The target was a response regulator receiver domain-containing protein from Halostagnicola.

Target sequence: MRQGTADDSNGDVLVVDDDPRLADLFAAWLEPNWTVQTAYDGEQALETVDDSTEVVLLDRRMSGLSGDEVLSLLRASGYDCYVIIVSAIDPSTERLEADWDDYLVKPISKATLLEKIERVTAQRACRTTDREGNPVDSPVN

Starting minibinder sequence: SKRKRRELKRMLRRLKKARKELGEYDEEIETQIKDLRKILNDEEAFEELSDDELEYLKIMVSVNEEYAKKKLKERKAKKNQ

Predicted structure:
Amino acid sequence: MRQGTADDSNGDVLVVDDDPRLADLFAAWLEPNWTVQTAYDGEQALETVDDSTEVVLLDRRMSGLSGDEVLSLLRASGYDCYVIIVSAIDPSTERLEADWDDYLVKPISKATLLEKIERVTAQRACRTTDREGNPVDSPVN
Amino acid sequence: SKRKRRELKRMLRRLKKARKELGEYDEEIETQIKDLRKILNDEEAFEELSDDELEYLKIMVSVNEEYAKKKLKERKAKKNQ
Repeated sequence: MRQGTADDSNGDVLVVDDDPRLADLFAAWLEPNWTVQTAYDGEQALETVDDSTEVVLLDRRMSGLSGDEVLSLLRASGYDCYVIIVSAIDPSTERLEADWDDYLVKPISKATLLEKIERVTAQRACRTTDREGNPVDSPVN
Repeated sequence: SKRKRRELKRMLRRLKKARKELGEYDEEIETQIKDLRKILNDEEAFEELSDDELEYLKIMVSVNEEYAKKKLKERKAKKNQ
């Protein structure tokens, strides 16, 4: 039997970009390995995210709700997803951006994107592989 | 290939035009110009550019051109107030 019910895990990764061409491109890069949903604006992103969402790839410059605003609302809603901000400039130089978990600087390399998503999902899989008992995550906690 | 290189050069010209018409600093446009120049000036980077990444770059150029046009429209509307 698959993990969980067939549909309660709507997607491992949510791609948010207000240009559908970019959102769909990134989704196509990821879909061989992950279940991917797309959102084309901040409101759609907030409607789509749920407890099964592990990673949000969030474009910073969007019409309507910006990536920063979407991130703030995600945190206020209590979702425990890993948020990767996509930005033209390294956001750590802005000093005020505390809520994102990681970032990607444009232009995005396919290899770098896949590597970051693989790292995050592997970490989460390690912490949630307790079907045969509470395995290997005890030493840290 | 020669076609890929010509296409990158055309994309660079489009971005420089958008930058000039916008007339103000935009971090995404400047970063994309820098990146296209790096690819055009580095043979290894050029040879390693995949079709997937080329498609991404093409879309980004269009996105930045559309953004520049939108900003110009907004400035003209604000000026007419």

All structures and effects described here come from a structural model, so they are plausible predictions that no experiment has checked.

## E27→P

The first mutant carried E27→P in the binder's second helix, where the glutamate rested against target I89. Predicted affinity stayed about the same, and the starting design remained the current lead. Proline kept the I89 contact, although binder E28 lost its salt bridge to target R61. Position 27 apparently did not need its acid.

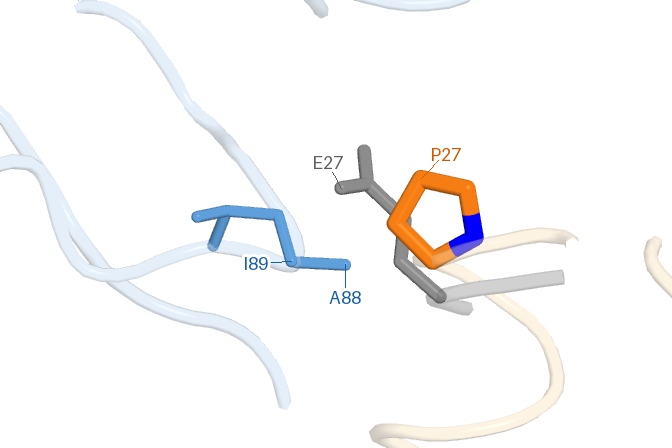
E27→P near target A88 and I89, with the old side chain in gray, the new one in orange and target residues in blue. Only one of the repeated predictions is pictured each time, with dashes for its possible hydrogen bonds; a bond that most other predictions lack is treated as absent in the text.

## D35→R

Further along that helix, D35→R replaced an aspartate lying against target P107. This mutant was a better predicted binder and became the current lead. Arginine touched the same proline and added no salt bridge, so the contacts did not explain the gain. A positive charge may have suited this generally acidic target.

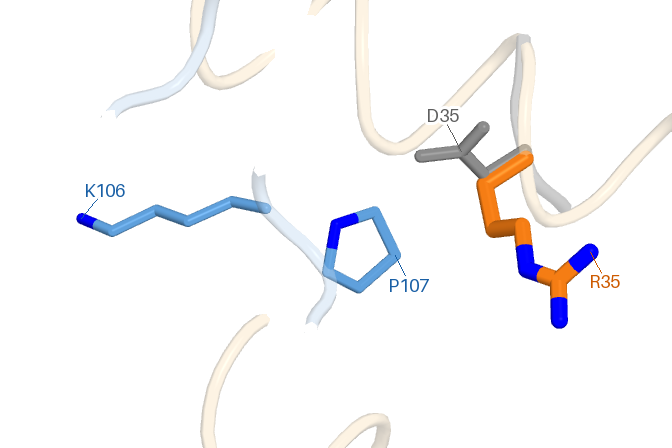
D35→R beside target K106 and P107.

## E28→Y

Binder E28 touched target A88 and formed salt bridges with R61 and K106. With E28→Y, predicted affinity decreased sharply. Tyrosine reached target R61, A88 and I89, but both bridges disappeared, as did the one from binder D26 to R61. A neutral ring probably could not stand in for an acid between two positive side chains.

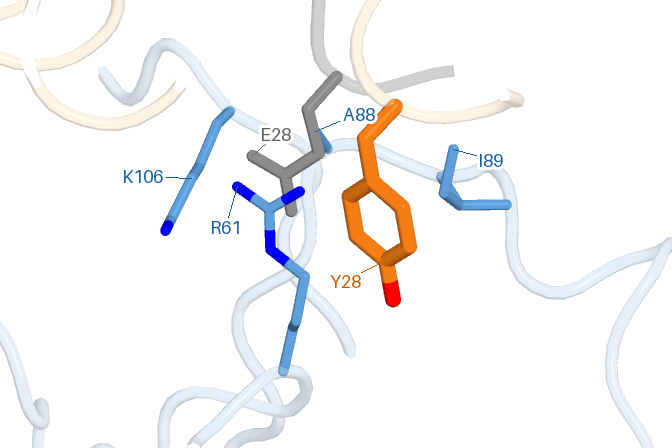
E28→Y among target R61, A88, I89 and K106.

## T31→A

T31→A removed a threonine in the binder's second helix that hydrogen-bonded to the backbone of target A88. The mutation was predicted to stabilize the complex and joined D35→R in the current lead. Alanine only grazed target A88, K106 and P107. Perhaps its smaller size or stronger preference for helices outweighed the lost bond.

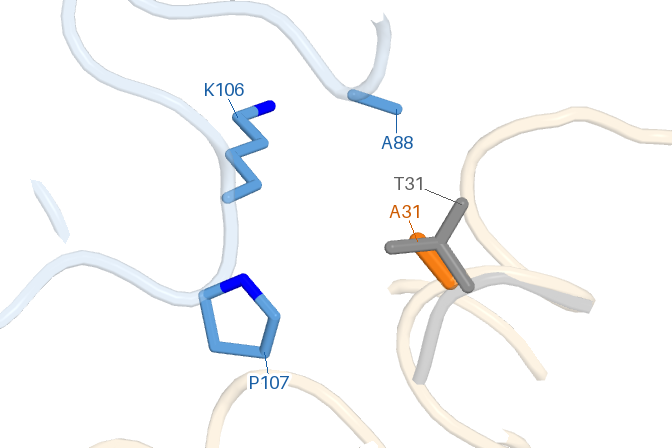
T31→A near target A88, K106 and P107.

## E28→Y with A31 in place

E28→Y was then tested on the updated lead, where the glutamate still bridged target R61 and K106 while sitting close to the like charge of D59. The result was a much poorer predicted binder. Tyrosine again met target R61, A88 and I89, and the same three salt bridges vanished. Any relief from repulsion by D59 seemed small beside that loss.

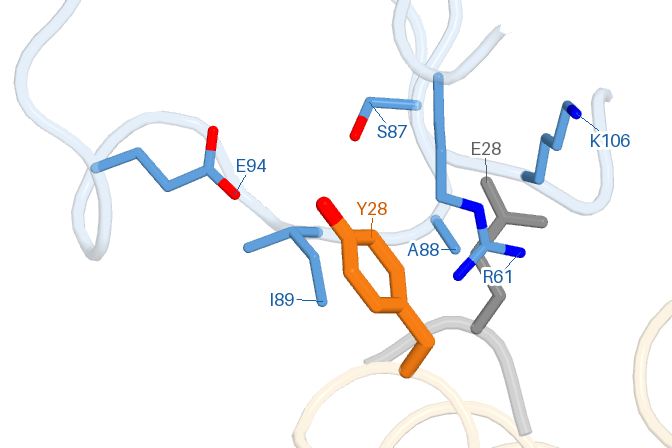
E28→Y with target R61, A88, I89 and K106 among the surrounding residues.

## V63→A

In the binder's fourth helix, V63→A trimmed a valine that nestled against target D19 and L22. Predicted affinity decreased. Alanine merely brushed target D19 and R21, and a new hydrogen bond from binder K70 to target S63 did not compensate. Valine's branches were probably needed to reach the nonpolar L22.

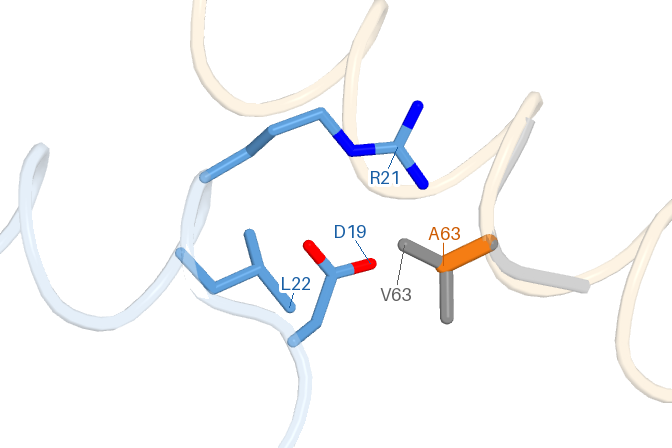
V63→A facing target D19, R21 and L22.

## Y67→F

One turn further on, Y67→F took the hydroxyl off a tyrosine lying against target R61. The mutation was predicted to leave the complex about as stable as before and was not kept. Phenylalanine preserved the contact, suggesting that the hydroxyl contributed little.

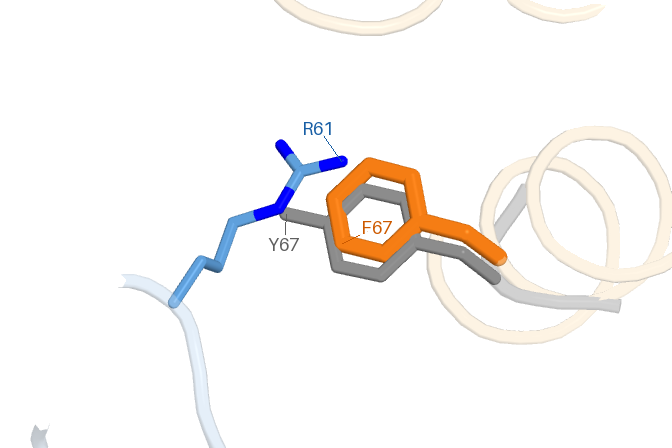
Y67→F next to target R61.

## E66→P

Binder E66 formed a salt bridge with target R21, near the negative D19. E66→P was predicted to destabilize the complex severely. The model could not place this mutant reliably, leaving no contacts to interpret. Proline cannot form that bridge and lacks the backbone NH a helix relies on, so it may also have distorted the fourth helix.

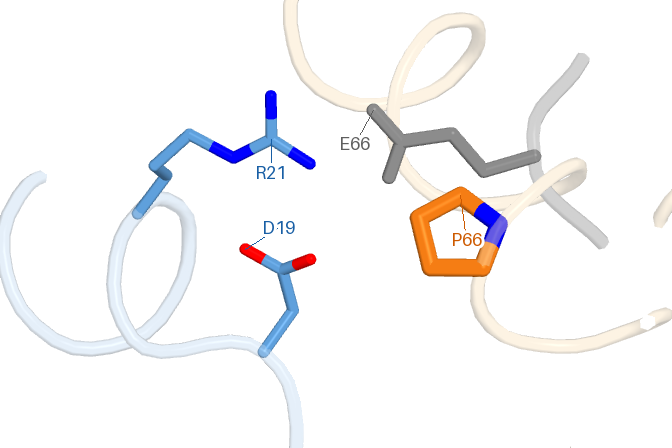
E66→P near target D19 and R21.

## E53→Y

E53→Y changed a fourth-helix glutamate that made only glancing contact with target S109 and K110. A large decrease in predicted affinity followed. Tyrosine lay across target P107, I108 and S109, so touching more of the target was not enough. Its bulk or the loss of negative charge near K110 may have been responsible.

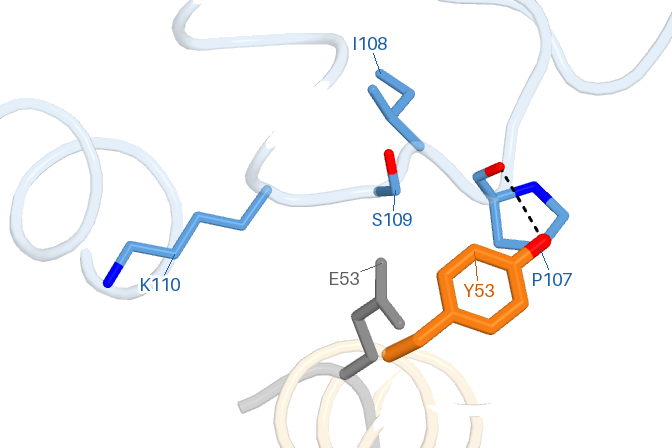
E53→Y alongside target P107, I108, S109 and K110.

## E27→K

E27→K reversed the charge of a binder residue that touched target A88 and I89 in the current lead. This made a poorer predicted binder, despite an added hydrogen bond from binder N64 to target R61. Lysine kept I89, lost A88 and came close to target R60. Since neutral proline had been tolerated, repulsion from that arginine was a plausible cause.

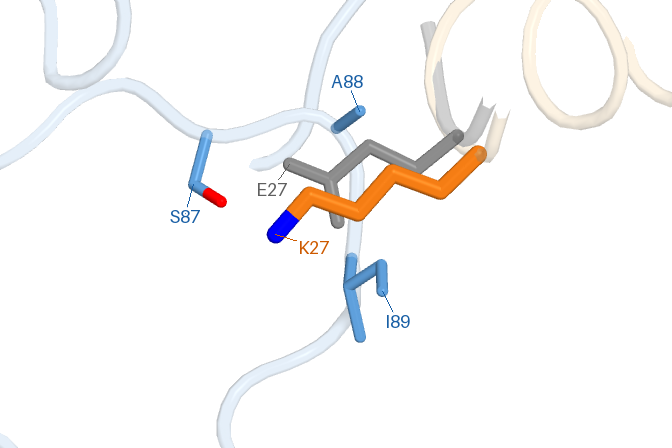
E27→K beside target S87, A88 and I89.

## Y56→E

Binder Y56, in the fourth helix, contacted target L22, L25, F26, W29, P107 and I108, and hydrogen-bonded to the I108 backbone. Y56→E was predicted to destabilize the complex greatly. Glutamate retained the hydrogen bond and still touched F26, P107 and I108, but lost L22, L25 and W29. This hydrophobic pocket probably needed the ring to fill it, and burying a charge there would be costly.

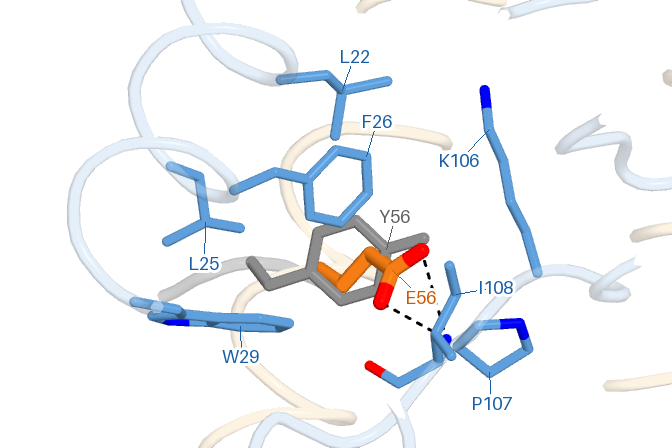
Y56→E among target L22, L25, F26, W29, P107 and I108.

## E53→D

E53→D shortened the binder glutamate that skimmed target S109 and K110 by one carbon. Predicted affinity increased, and the mutant became the current lead. Aspartate settled against S109 and hydrogen-bonded to the K110 backbone, while binder K70 gained a hydrogen bond to target S63. K110 lay at the start of a target helix, where exposed backbone NH groups often welcome an acid. The shorter side chain likely held its carboxylate at a better distance.

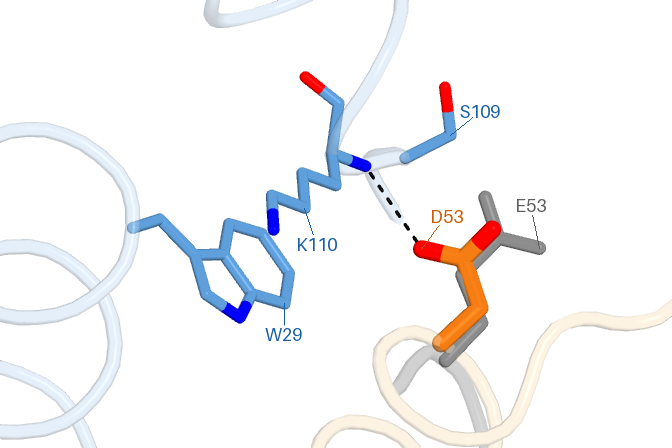
E53→D near target W29, S109 and K110.

## I59→Y

I59→Y put an aromatic ring in place of a fourth-helix isoleucine tucked against target R21 and L22. The mutant was a far poorer predicted binder. No dependable bound arrangement emerged, so the cause remained uncertain, though tyrosine may have been too large for the space between the helices.

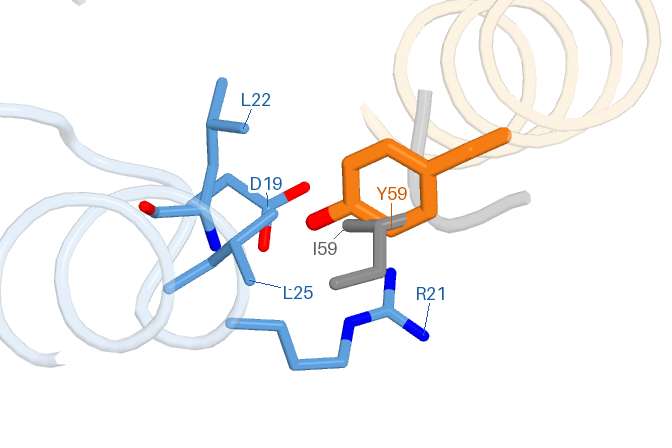
I59→Y opposite target D19, R21, L22 and L25.

## R35→I

R35→I exchanged the binder arginine resting on target P107 for a branched, nonpolar residue. The mutation was predicted to destabilize the complex. Isoleucine still touched P107, so that contact did not account for the difference. The loss of positive charge or of reach may have mattered.

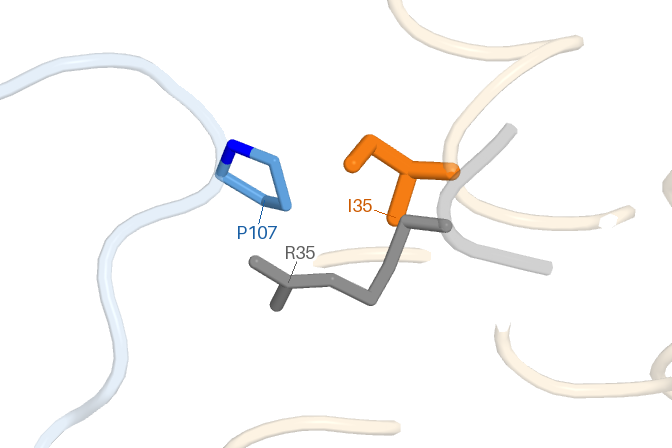
R35→I beside target P107.

## D53→L

Binder D53 sat against target S109 and hydrogen-bonded to the K110 backbone. After D53→L, predicted affinity decreased steeply. Leucine touched target P107 instead, and binder Y56 lost its hydrogen bond to target I108, although binder R35 gained one to the backbone of target K106. Leucine resembles aspartate in shape, which pointed to the carboxylate as the important feature.

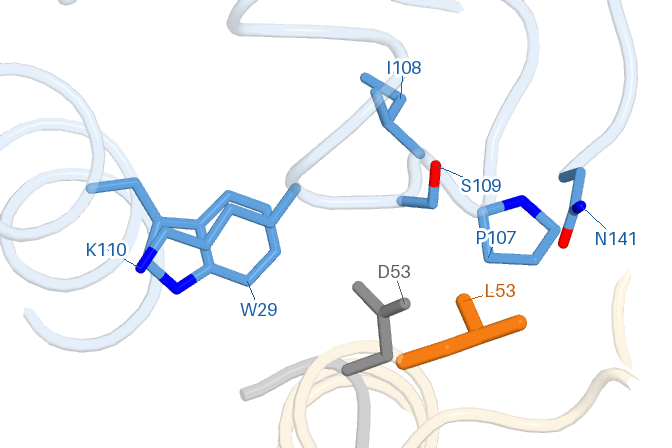
D53→L near target W29, P107, I108, S109 and K110.

## R35→K

R35→K swapped the binder arginine at target P107 for another long, positive residue. Predicted affinity was essentially unchanged, and the current lead kept arginine. Lysine made the same contact. With both aspartate and isoleucine faring worse, this suggested a preference for a long, basic side chain.

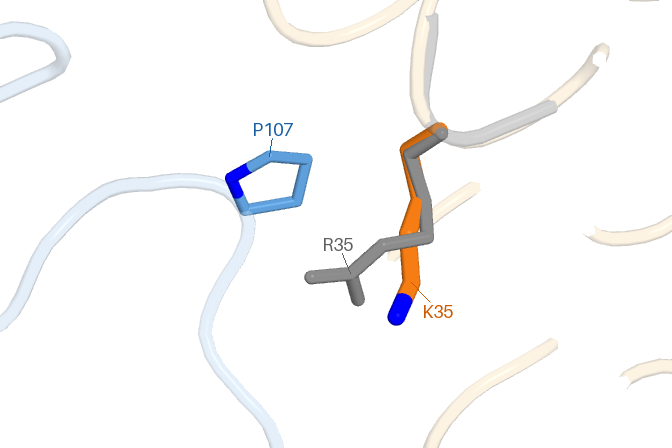
R35→K against target P107.

## D53→K

D53→K reversed the charge of the binder aspartate that touched target S109 and bonded to the K110 backbone. The mutation was predicted to destabilize the complex strongly. Lysine lay against target P107 and S109. Binder D52 took over the backbone bond but lost its salt bridge with K110, and binder Y56 lost contact with target W29. A long, positive side chain probably clashed with the charge of this site and unsettled its neighbors.

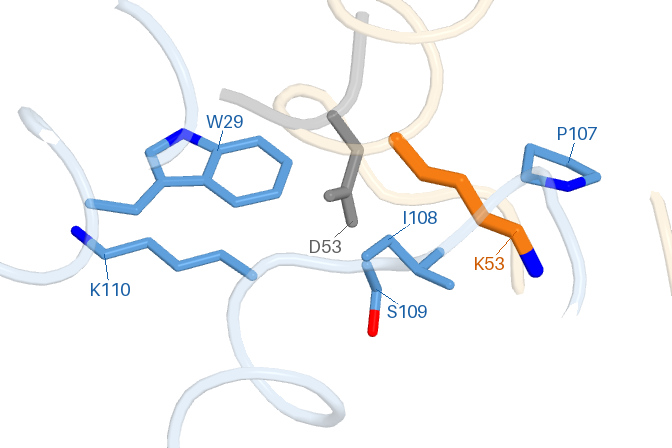
D53→K near target W29, P107, I108, S109 and K110.

## What the target favored

The best design carried T31→A/D35→R/E53→D. It was a much better predicted binder than the starting design, and its interface was modelled with confidence.

Final sequence: SKRKRRELKRMLRRLKKARKELGEYDEEIEAQIKRLRKILNDEEAFEELSDDDLEYLKIMVSVNEEYAKKKLKERKAKKNQ

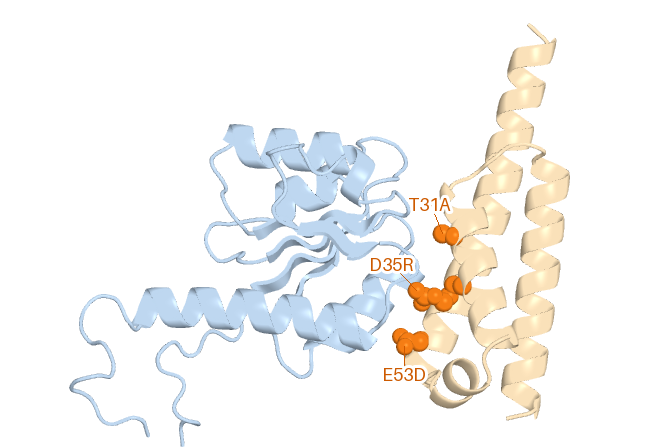
The final complex, with the target in pale blue, the binder in pale orange and the side chains that differ from the start as orange spheres.

The predictions favored a hydrophobic core along the binder's fourth helix. Its center was the large aromatic Y56, filling the pocket of target L22, L25, F26, W29, P107 and I108, with the medium-sized, branched I59 and V63 against target L22. Either tyrosine or phenylalanine served at binder position 67, beside target R61.

Around that core, the predictions favored well-placed acids on the binder: E28 between target R61 and K106, and the short D53 at the K110 backbone. Binder D26, D52 and E66 also made salt bridges, to target R61, K110 and R21 respectively, though their contributions were not isolated. In the second helix, small alanine was preferred to threonine at position 31, and arginine or lysine suited position 35.

On the binder, the predictions argued against losing the acid at 28, putting bulky, nonpolar or positive residues at 53, burying a charge at 56, enlarging 59, shrinking 63, placing proline at 66, and bringing a positive charge at 27 close to target R60.